Target, the UPF0248 protein Arcpr_0226 from Archaeoglobi: MKIKEILDKFKWHPNYDISKVTVVYIDRPKGFSEIRGDEIEKAGYKFLYLKSGLMIPVHRVVEIRYDKEVVWRKGDVEKQV

Starting antibody Fv: VH: QVQLVQSGAEVKKPGESVKVSCKASGYPLEIGFIHWVRQAPGQGLEWMGWILLVLGIIQYNEKFKGRVTITADKSTSTAYMELSSLRSEDTAVYYCARSLDLKDYWGQGTTVTVSS VL: DIQMTQSPSSLSASVGDRVTITCKASQNINSYLAWYQQKPGKAPKLLISSDYILQSGVPSRFSGSGSGTDFTLTISSLQPEDFATYFCQQSSSISRTFGQGTKVEIK

Predicted structure:
């Protein structure tokens, strides 16, 4: 499942709250940054477009959490139902 | 009120399988994670896996190497955990637990006894 | 997998004592750590969730501290009802790992 699809599911599903999503990304050569899902204006396939005007390349995303629990991590193999 | 009610105790022989049910009420099954955790007699807690139904994704503890199957049926609000190729060391209490808004809700536990 | 090591494995203390239980992670887990209490024959009960959030109905004598790899559960004034086994659990990774538990006995 692609990152856009995960984020859109949490954003639009009536029983989920995008503000409980955390996205972790590579922000600089040796660092990581976090953003909340409610800071994202739009998730694209190649970029996350933040309400601040910042654009984050999707390939820099390393982890997604919902309610502090890991949903997706770069390099992990997940099983679909 | 969130409640998790599990199926009753099981006695099994080595090599058989067991399927434990966990019926959720008071909150839609597809919201939040459903975890399975076991505890052998006198031992600590061992995480087996989780399902997140809204995304249709599952994670397993690699220790079980495909012996565990976690499923859910939204129409009956019931999650299932099946453990195959049972061994005597699989004798334990099996719990389902629901993580929701930084809160845990636990089933009452299901005792599975594996003996010849 | 992230290994969680608790110490001590058991302890005995008197009512009113301050009790500390430690949990060490094999790698940095930030503050993604929870503490559970379990009494014999019962399911575990969440005491403190990630970011040291004390759960509703849990007495204020329970507190969590630490970050990174070293974590502490403190019971400031031990009560008779605090006889139980305590587990830490990490949720930093996609899997979860429990510590092996600490049994607290009241003298």

The site centered on the target's Arg65 to Arg73 segment, two strands joined by a short loop. The heavy chain also reached the helix bearing Ile6, Lys9 and Phe10, the loop from His13 to Tyr16, and the C-terminal tail. Heavy and light chain residues are marked H: and L:, target residues have no prefix, and numbering is sequential along each chain. All structures were computed, and every verdict on binding came from a prediction of the interface, with nothing measured.

The mutant bearing H:Ile58 to Lys was predicted to perform about like the starting design. Both residues, in CDR-H2, made a backbone hydrogen bond with Lys79 and packed against Val81, and lysine also leaned on Lys79. A main-chain bond can survive a change of side chain, which may explain the tolerance. The mutation was not kept.

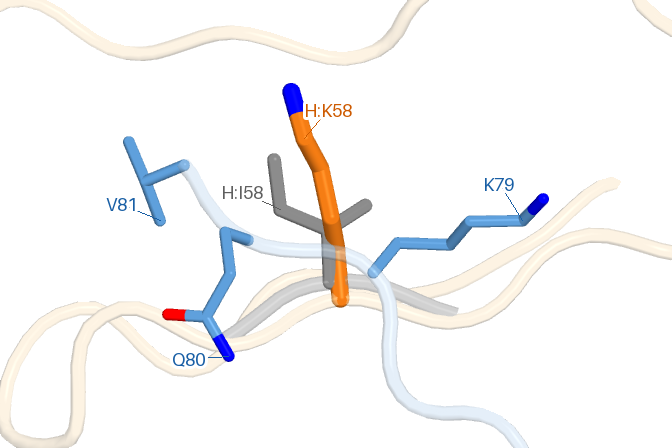
H:Ile58 to Lys beside target Lys79, Gln80 and Val81, with the old side chain gray, the new one orange and the target's residues blue. Dashes in these pictures mark polar contacts in a single prediction; the text follows the consensus of the predictions, so the two can differ.

Under H:Glu30 to Gln with H:Gly56 to Ile, the predicted interface became weaker. In CDR-H1, glutamine kept the backbone bond to Tyr16 but lost glutamate's hydrogen bond and packing with His13. In CDR-H2, isoleucine lost glycine's backbone bond with Val81. Bonds from H:Ile58 and H:Gln59 to the tail and from H:His35 to Glu69 also disappeared. Either mutation could have been responsible, and both were dropped.

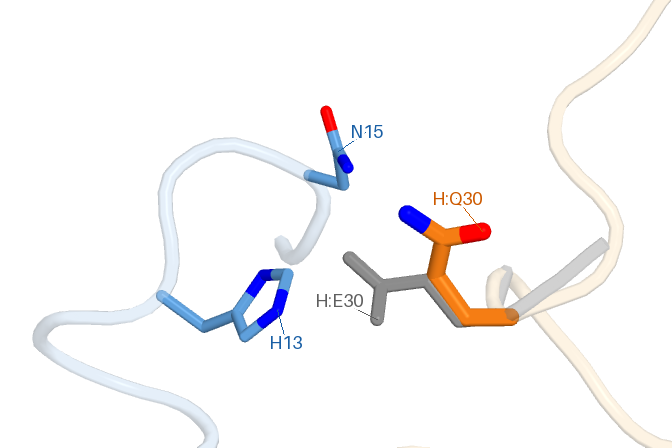
H:Glu30 to Gln near target His13 and Asn15.

With L:Tyr32 to Trp and L:Ser91 to Val, the modelled bond with the target was weaker than in the starting design. The CDR-L1 tyrosine had packed against Arg65, which the CDR-L3 serine had bonded through its backbone. Two larger side chains may have crowded that arginine, but the mutant could not be placed reliably, so its contacts were unknown.

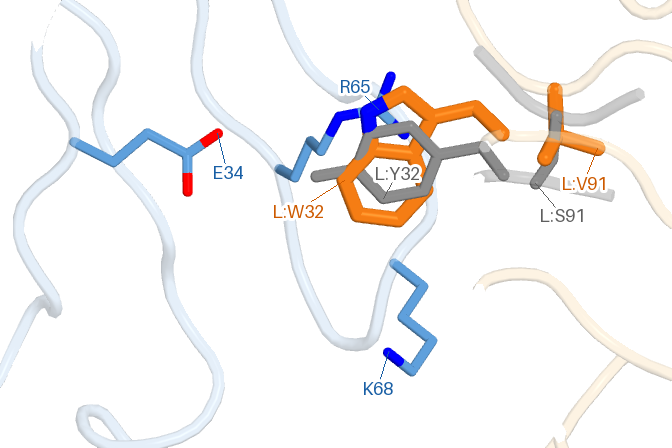
L:Tyr32 to Trp and L:Ser91 to Val with target Glu34, Arg65 and Lys68.

In the H:Phe33 to Asn mutant, the binder's predicted hold was weaker. The CDR-H1 ring had rested on Glu69 and Val71, in the middle of the site. No trustworthy arrangement emerged for the mutant, but a small polar amide would plausibly cover that strand less well than a broad nonpolar ring.

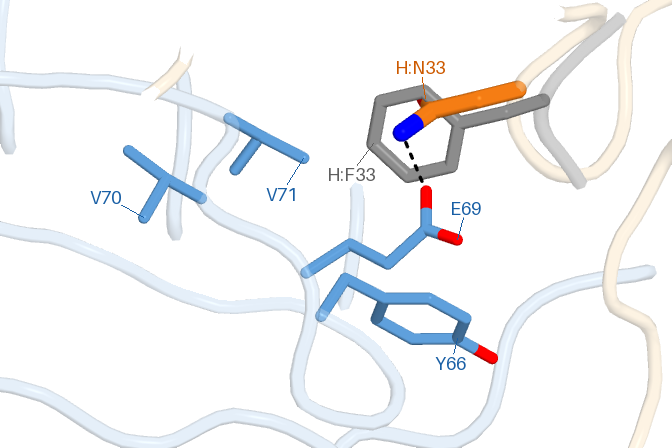
H:Phe33 to Asn with target Tyr66, Glu69, Val70 and Val71.

Combining H:Ile57 to Val with L:Tyr32 to Phe was expected to give weaker binding than the starting design. The isoleucine had packed against Glu78 and the tyrosine against Arg65. The mutations removed only a methyl group and a hydroxyl, and with the mutant's position uncertain, contacts could not explain the decline.

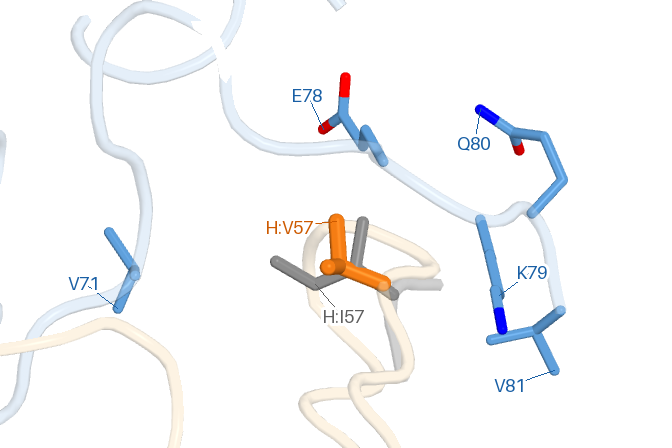
H:Ile57 to Val beside target Val71 and the tail from Glu78 to Val81.

The mutant bearing H:Gly56 to Glu and L:Tyr32 to Leu performed much like the starting design in the prediction. Glutamate kept the backbone bond with Val81 and added packing against it, so glycine was not required there. Leucine packed against Arg65 and Lys68, suggesting that an aliphatic group could also lie along their long side chains. Contacts gained along Lys68 to Val71 came with lost hydrogen bonds to His13, Arg65 and Val77. Neither mutation was retained.

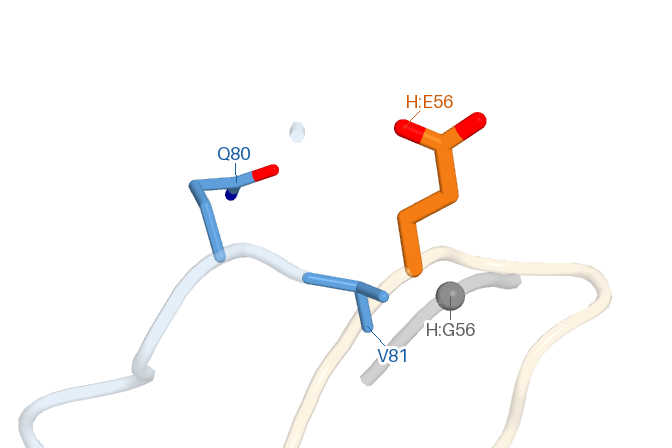
H:Gly56 to Glu next to target Gln80 and Val81.

Under H:Ser99 to Lys with L:Tyr32 to Trp, the computed interface weakened. The CDR-H3 serine had hydrogen-bonded to Glu69, and the tyrosine had lain against Arg65. Lysine suited Glu69 in charge but may have been too long. The model settled on no dependable placement, and since tryptophan had appeared in an earlier weaker mutant, lysine could not be singled out.

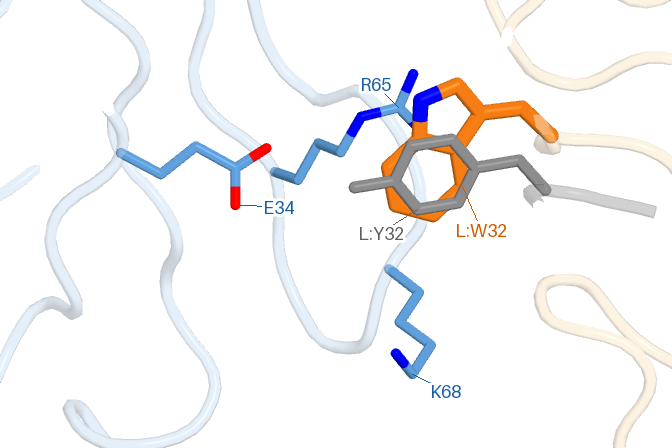
L:Tyr32 to Trp with target Glu34, Arg65 and Lys68.

With L:Ile94 to Thr and L:Ser95 to Pro, the predicted bond was weaker than in the starting design. The CDR-L3 isoleucine had packed on Val70 and Asp76, while the serine made no consistent contact. Threonine offered less nonpolar surface and proline may have reshaped the loop, but the modelled complex was too uncertain to confirm either idea.

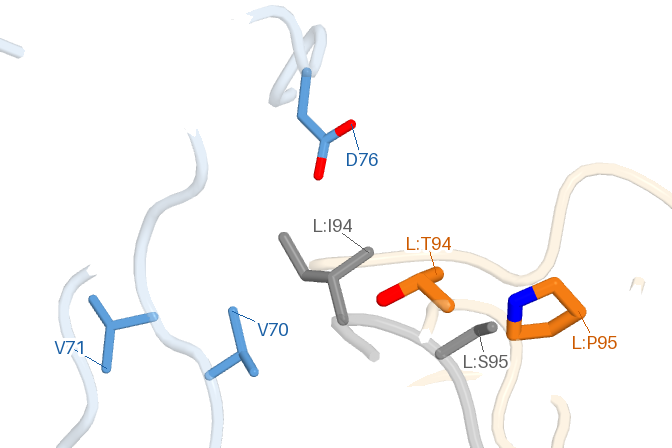
L:Ile94 to Thr and L:Ser95 to Pro, laid onto the earlier design's pose, with target Val70, Val71 and Asp76.

In the mutant with H:Leu55 to Asn and L:Asp51 to Glu, the predicted hold was far weaker. The CDR-H2 leucine had nestled among Met1, Ile6, Lys9 and Phe10, and the CDR-L2 aspartate had formed a salt bridge with Lys68. The new contacts could not be established. Asparagine seemed poorly matched to that largely hydrophobic patch, although lengthening the acid could also have contributed.

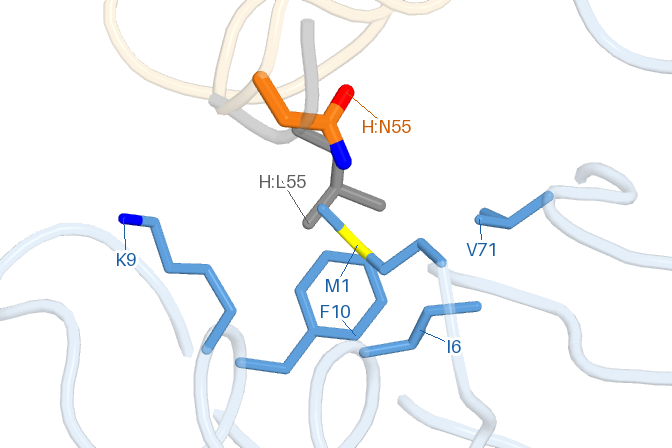
H:Leu55 to Asn, laid onto the earlier design's pose, with target Met1, Ile6, Lys9, Phe10 and Val71.

Pairing L:Asn30 to Arg with L:Ile94 to Leu was expected to bind the target more tightly than the starting design. The CDR-L1 asparagine had made no lasting contact, whereas arginine formed a salt bridge with Glu63, despite nearby positive charges on Arg65 and Arg73. Leucine, branching farther from the backbone than isoleucine, kept Val70 and Asp76 and also reached Val71 and Arg73. Either could have helped, and the pair became the best design so far.

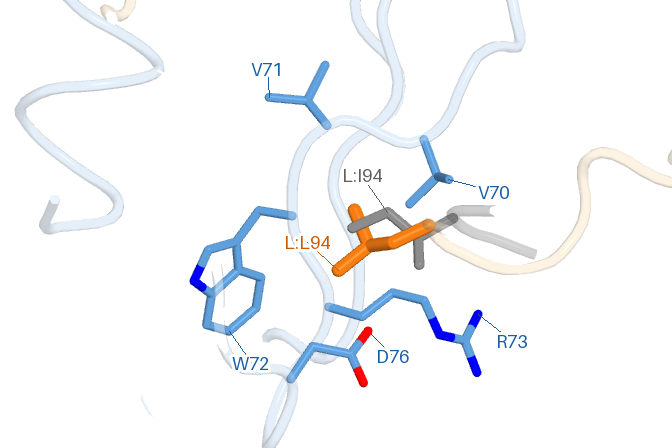
L:Ile94 to Leu with target Val70, Val71, Trp72, Arg73 and Asp76.

The mutant bearing H:Ile31 to Val and H:Asp104 to Ala was predicted to outperform the best design so far. Valine packed on Asn15 as isoleucine had, and H:104, in CDR-H3, had no stable target contact in either form. Elsewhere, L:Ser91 gained contacts with Lys68 and Glu69, L:Leu94 reached Trp72, and backbone bonds from CDR-L3 to Arg65 were lost. The benefit appeared indirect, with no clear cause at either mutated position. Both mutations were carried forward.

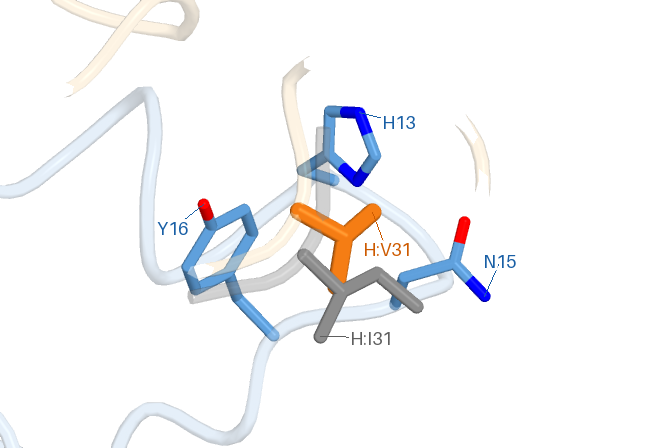
H:Ile31 to Val with target His13, Asn15 and Tyr16.

Under H:Leu55 to Gln, the modelled interface became weaker than in the best design so far. Glutamine still packed on Lys9 and Phe10 but lost Met1 and Ile6. H:Ile57 picked up Ile6, while the hydrogen bond from H:Glu30 to His13 disappeared. Made alone, this mutation suggested that the patch preferred a hydrophobic side chain, consistent with the asparagine mutant. Leucine stayed.

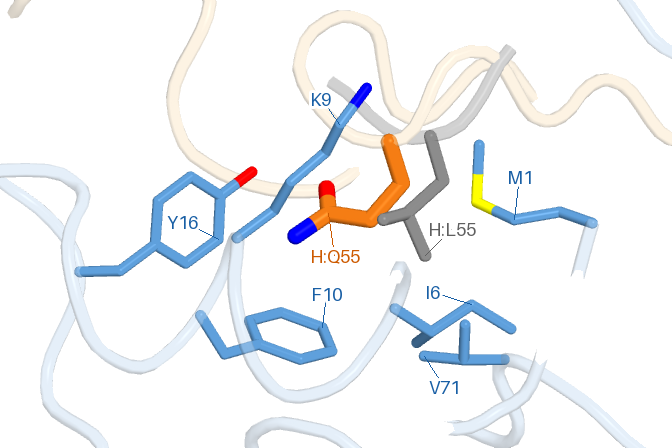
H:Leu55 to Gln among target Met1, Ile6, Lys9, Phe10, Tyr16 and Val71.

In the H:Leu100 to Phe mutant, the computed bond was stronger than in the best design so far. The CDR-H3 leucine had no persistent contact, but phenylalanine packed against Tyr16 and Tyr66. The larger ring probably filled space beside these aromatics, outweighing the lost contacts of L:Leu94 with Arg73 and L:Arg96 with Val70. The mutation was kept.

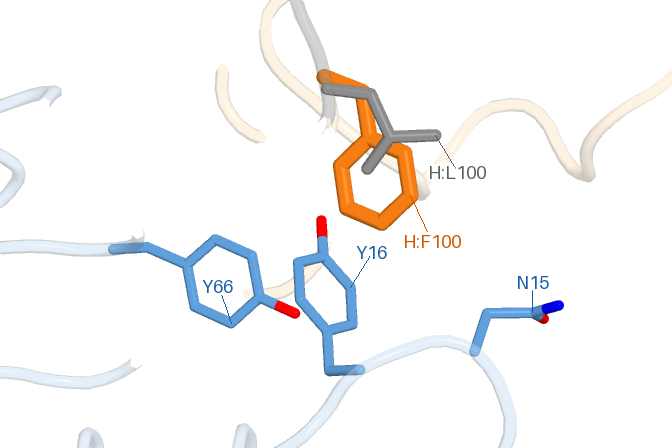
H:Leu100 to Phe with target Asn15, Tyr16 and Tyr66.

With H:Ile58 to Pro and L:Ser93 to Thr, the predicted hold was weaker than in the best design so far. Proline, which has no backbone NH, lost the bond with Lys79 and the packing on Val81, and merely grazed Gln80. H:Ile51, H:Gly56 and H:Tyr60 also let go of the tail. Serine had only brushed Val70, and threonine brushed Val70 and Arg73. Broken backbone pairing was the likelier cause, since lysine at H:58 had preserved it and been tolerated. Both mutations were discarded.

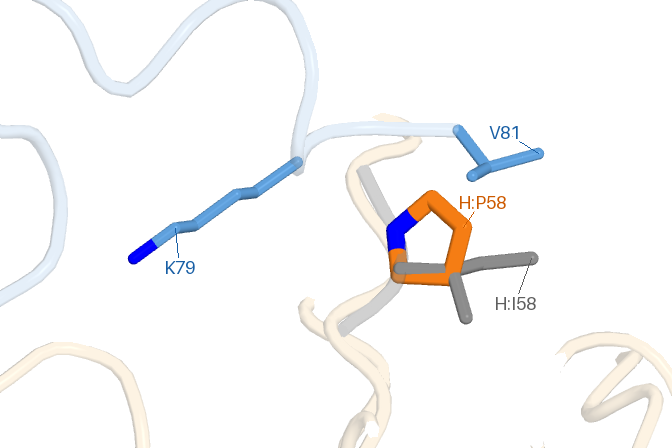
H:Ile58 to Pro beside target Lys79 and Val81.

H:Glu30 to Asn together with L:Arg96 to Lys was expected to bind far more weakly than the best design so far. Asparagine kept glutamate's contacts with His13 and Tyr16. Lysine, in CDR-L3, gave up arginine's salt bridge with Glu69 and bonded to the Val70 backbone instead. The missing bridge was a plausible cause, though losing the negative charge at H:30 could also have mattered.

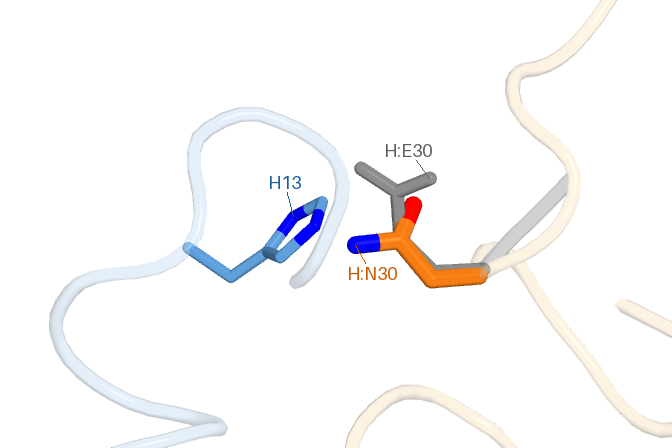
H:Glu30 to Asn beside target His13.

The mutant bearing H:Ile51 to Leu and H:Ser99 to Gln was predicted to fall far short of the best design so far. Leucine still packed on Val81, and glutamine kept serine's hydrogen bond to Glu69 while adding packing. These contacts did not explain the drop. Crowding at H:99 would fit both this and the lysine mutant, but neither change was tested alone.

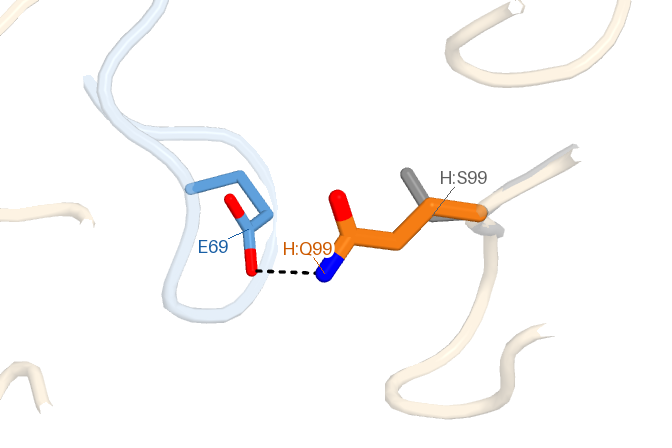
H:Ser99 to Gln beside target Glu69.

Under H:Glu30 to Asp with L:Ser93 to Gly, the predicted interface became stronger than in the best design so far. Aspartate kept the charge and the contacts with His13 and Tyr16 on a shorter side chain. Glycine skimmed Val70, as serine had, and also Arg73, while L:Ser91 lost its bond to Lys68. A less mobile acid or a more pliable CDR-L3 might have helped, but the contacts revealed no clear reason. Both mutations were kept.

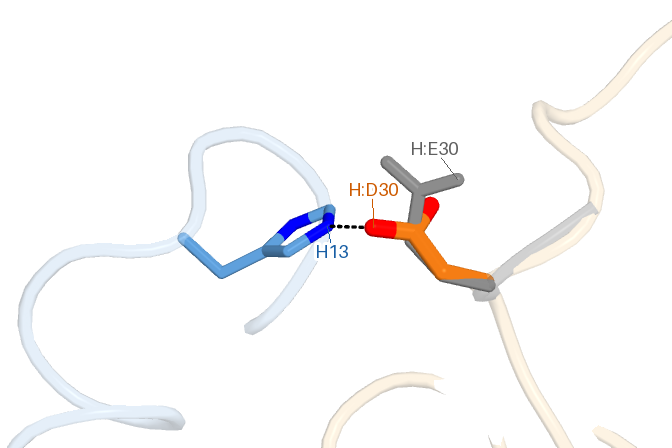
H:Glu30 to Asp beside target His13.

This mutant was the best overall, with a confidently modelled interface and far better predicted binding than the start. It carried H:Glu30 to Asp, H:Ile31 to Val, H:Leu100 to Phe, H:Asp104 to Ala, L:Asn30 to Arg, L:Ser93 to Gly and L:Ile94 to Leu.

Final design: VH: QVQLVQSGAEVKKPGESVKVSCKASGYPLDVGFIHWVRQAPGQGLEWMGWILLVLGIIQYNEKFKGRVTITADKSTSTAYMELSSLRSEDTAVYYCARSFDLKAYWGQGTTVTVSS VL: DIQMTQSPSSLSASVGDRVTITCKASQNIRSYLAWYQQKPGKAPKLLISSDYILQSGVPSRFSGSGSGTDFTLTISSLQPEDFATYFCQQSSGLSRTFGQGTKVEIK

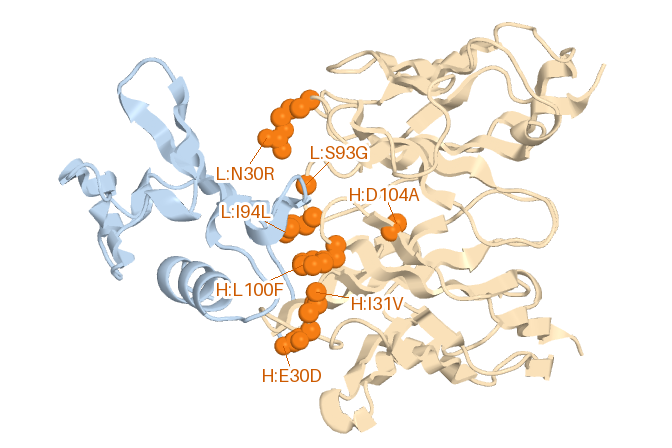
The whole final complex, with the target pale blue, the binder pale orange and the side chains that differ from the start as orange spheres.

The predictions favored large nonpolar side chains at three positions, each tested alone: phenylalanine at H:33 over Glu69 and Val71, leucine at H:55 against Met1, Ile6 and Phe10, and phenylalanine at H:100 against Tyr16 and Tyr66. Paired mutations gave less direct support for leucine at L:94 on Val70 and Val71, an acid at H:30 beside His13, arginine at L:30 facing Glu63, and both arginine at L:96 and a small serine at H:99 meeting Glu69. The best design also retained the salt bridges from L:Asp51 to Lys68 and H:Asp101 to Lys20, and the backbone pairing of H:56 and H:58 with the tail, where some side-chain variation was tolerated. The predictions argued against polar amides at H:33 and H:55 and, more tentatively, against proline at H:58, long side chains at H:99, lysine at L:96 and tryptophan at L:32.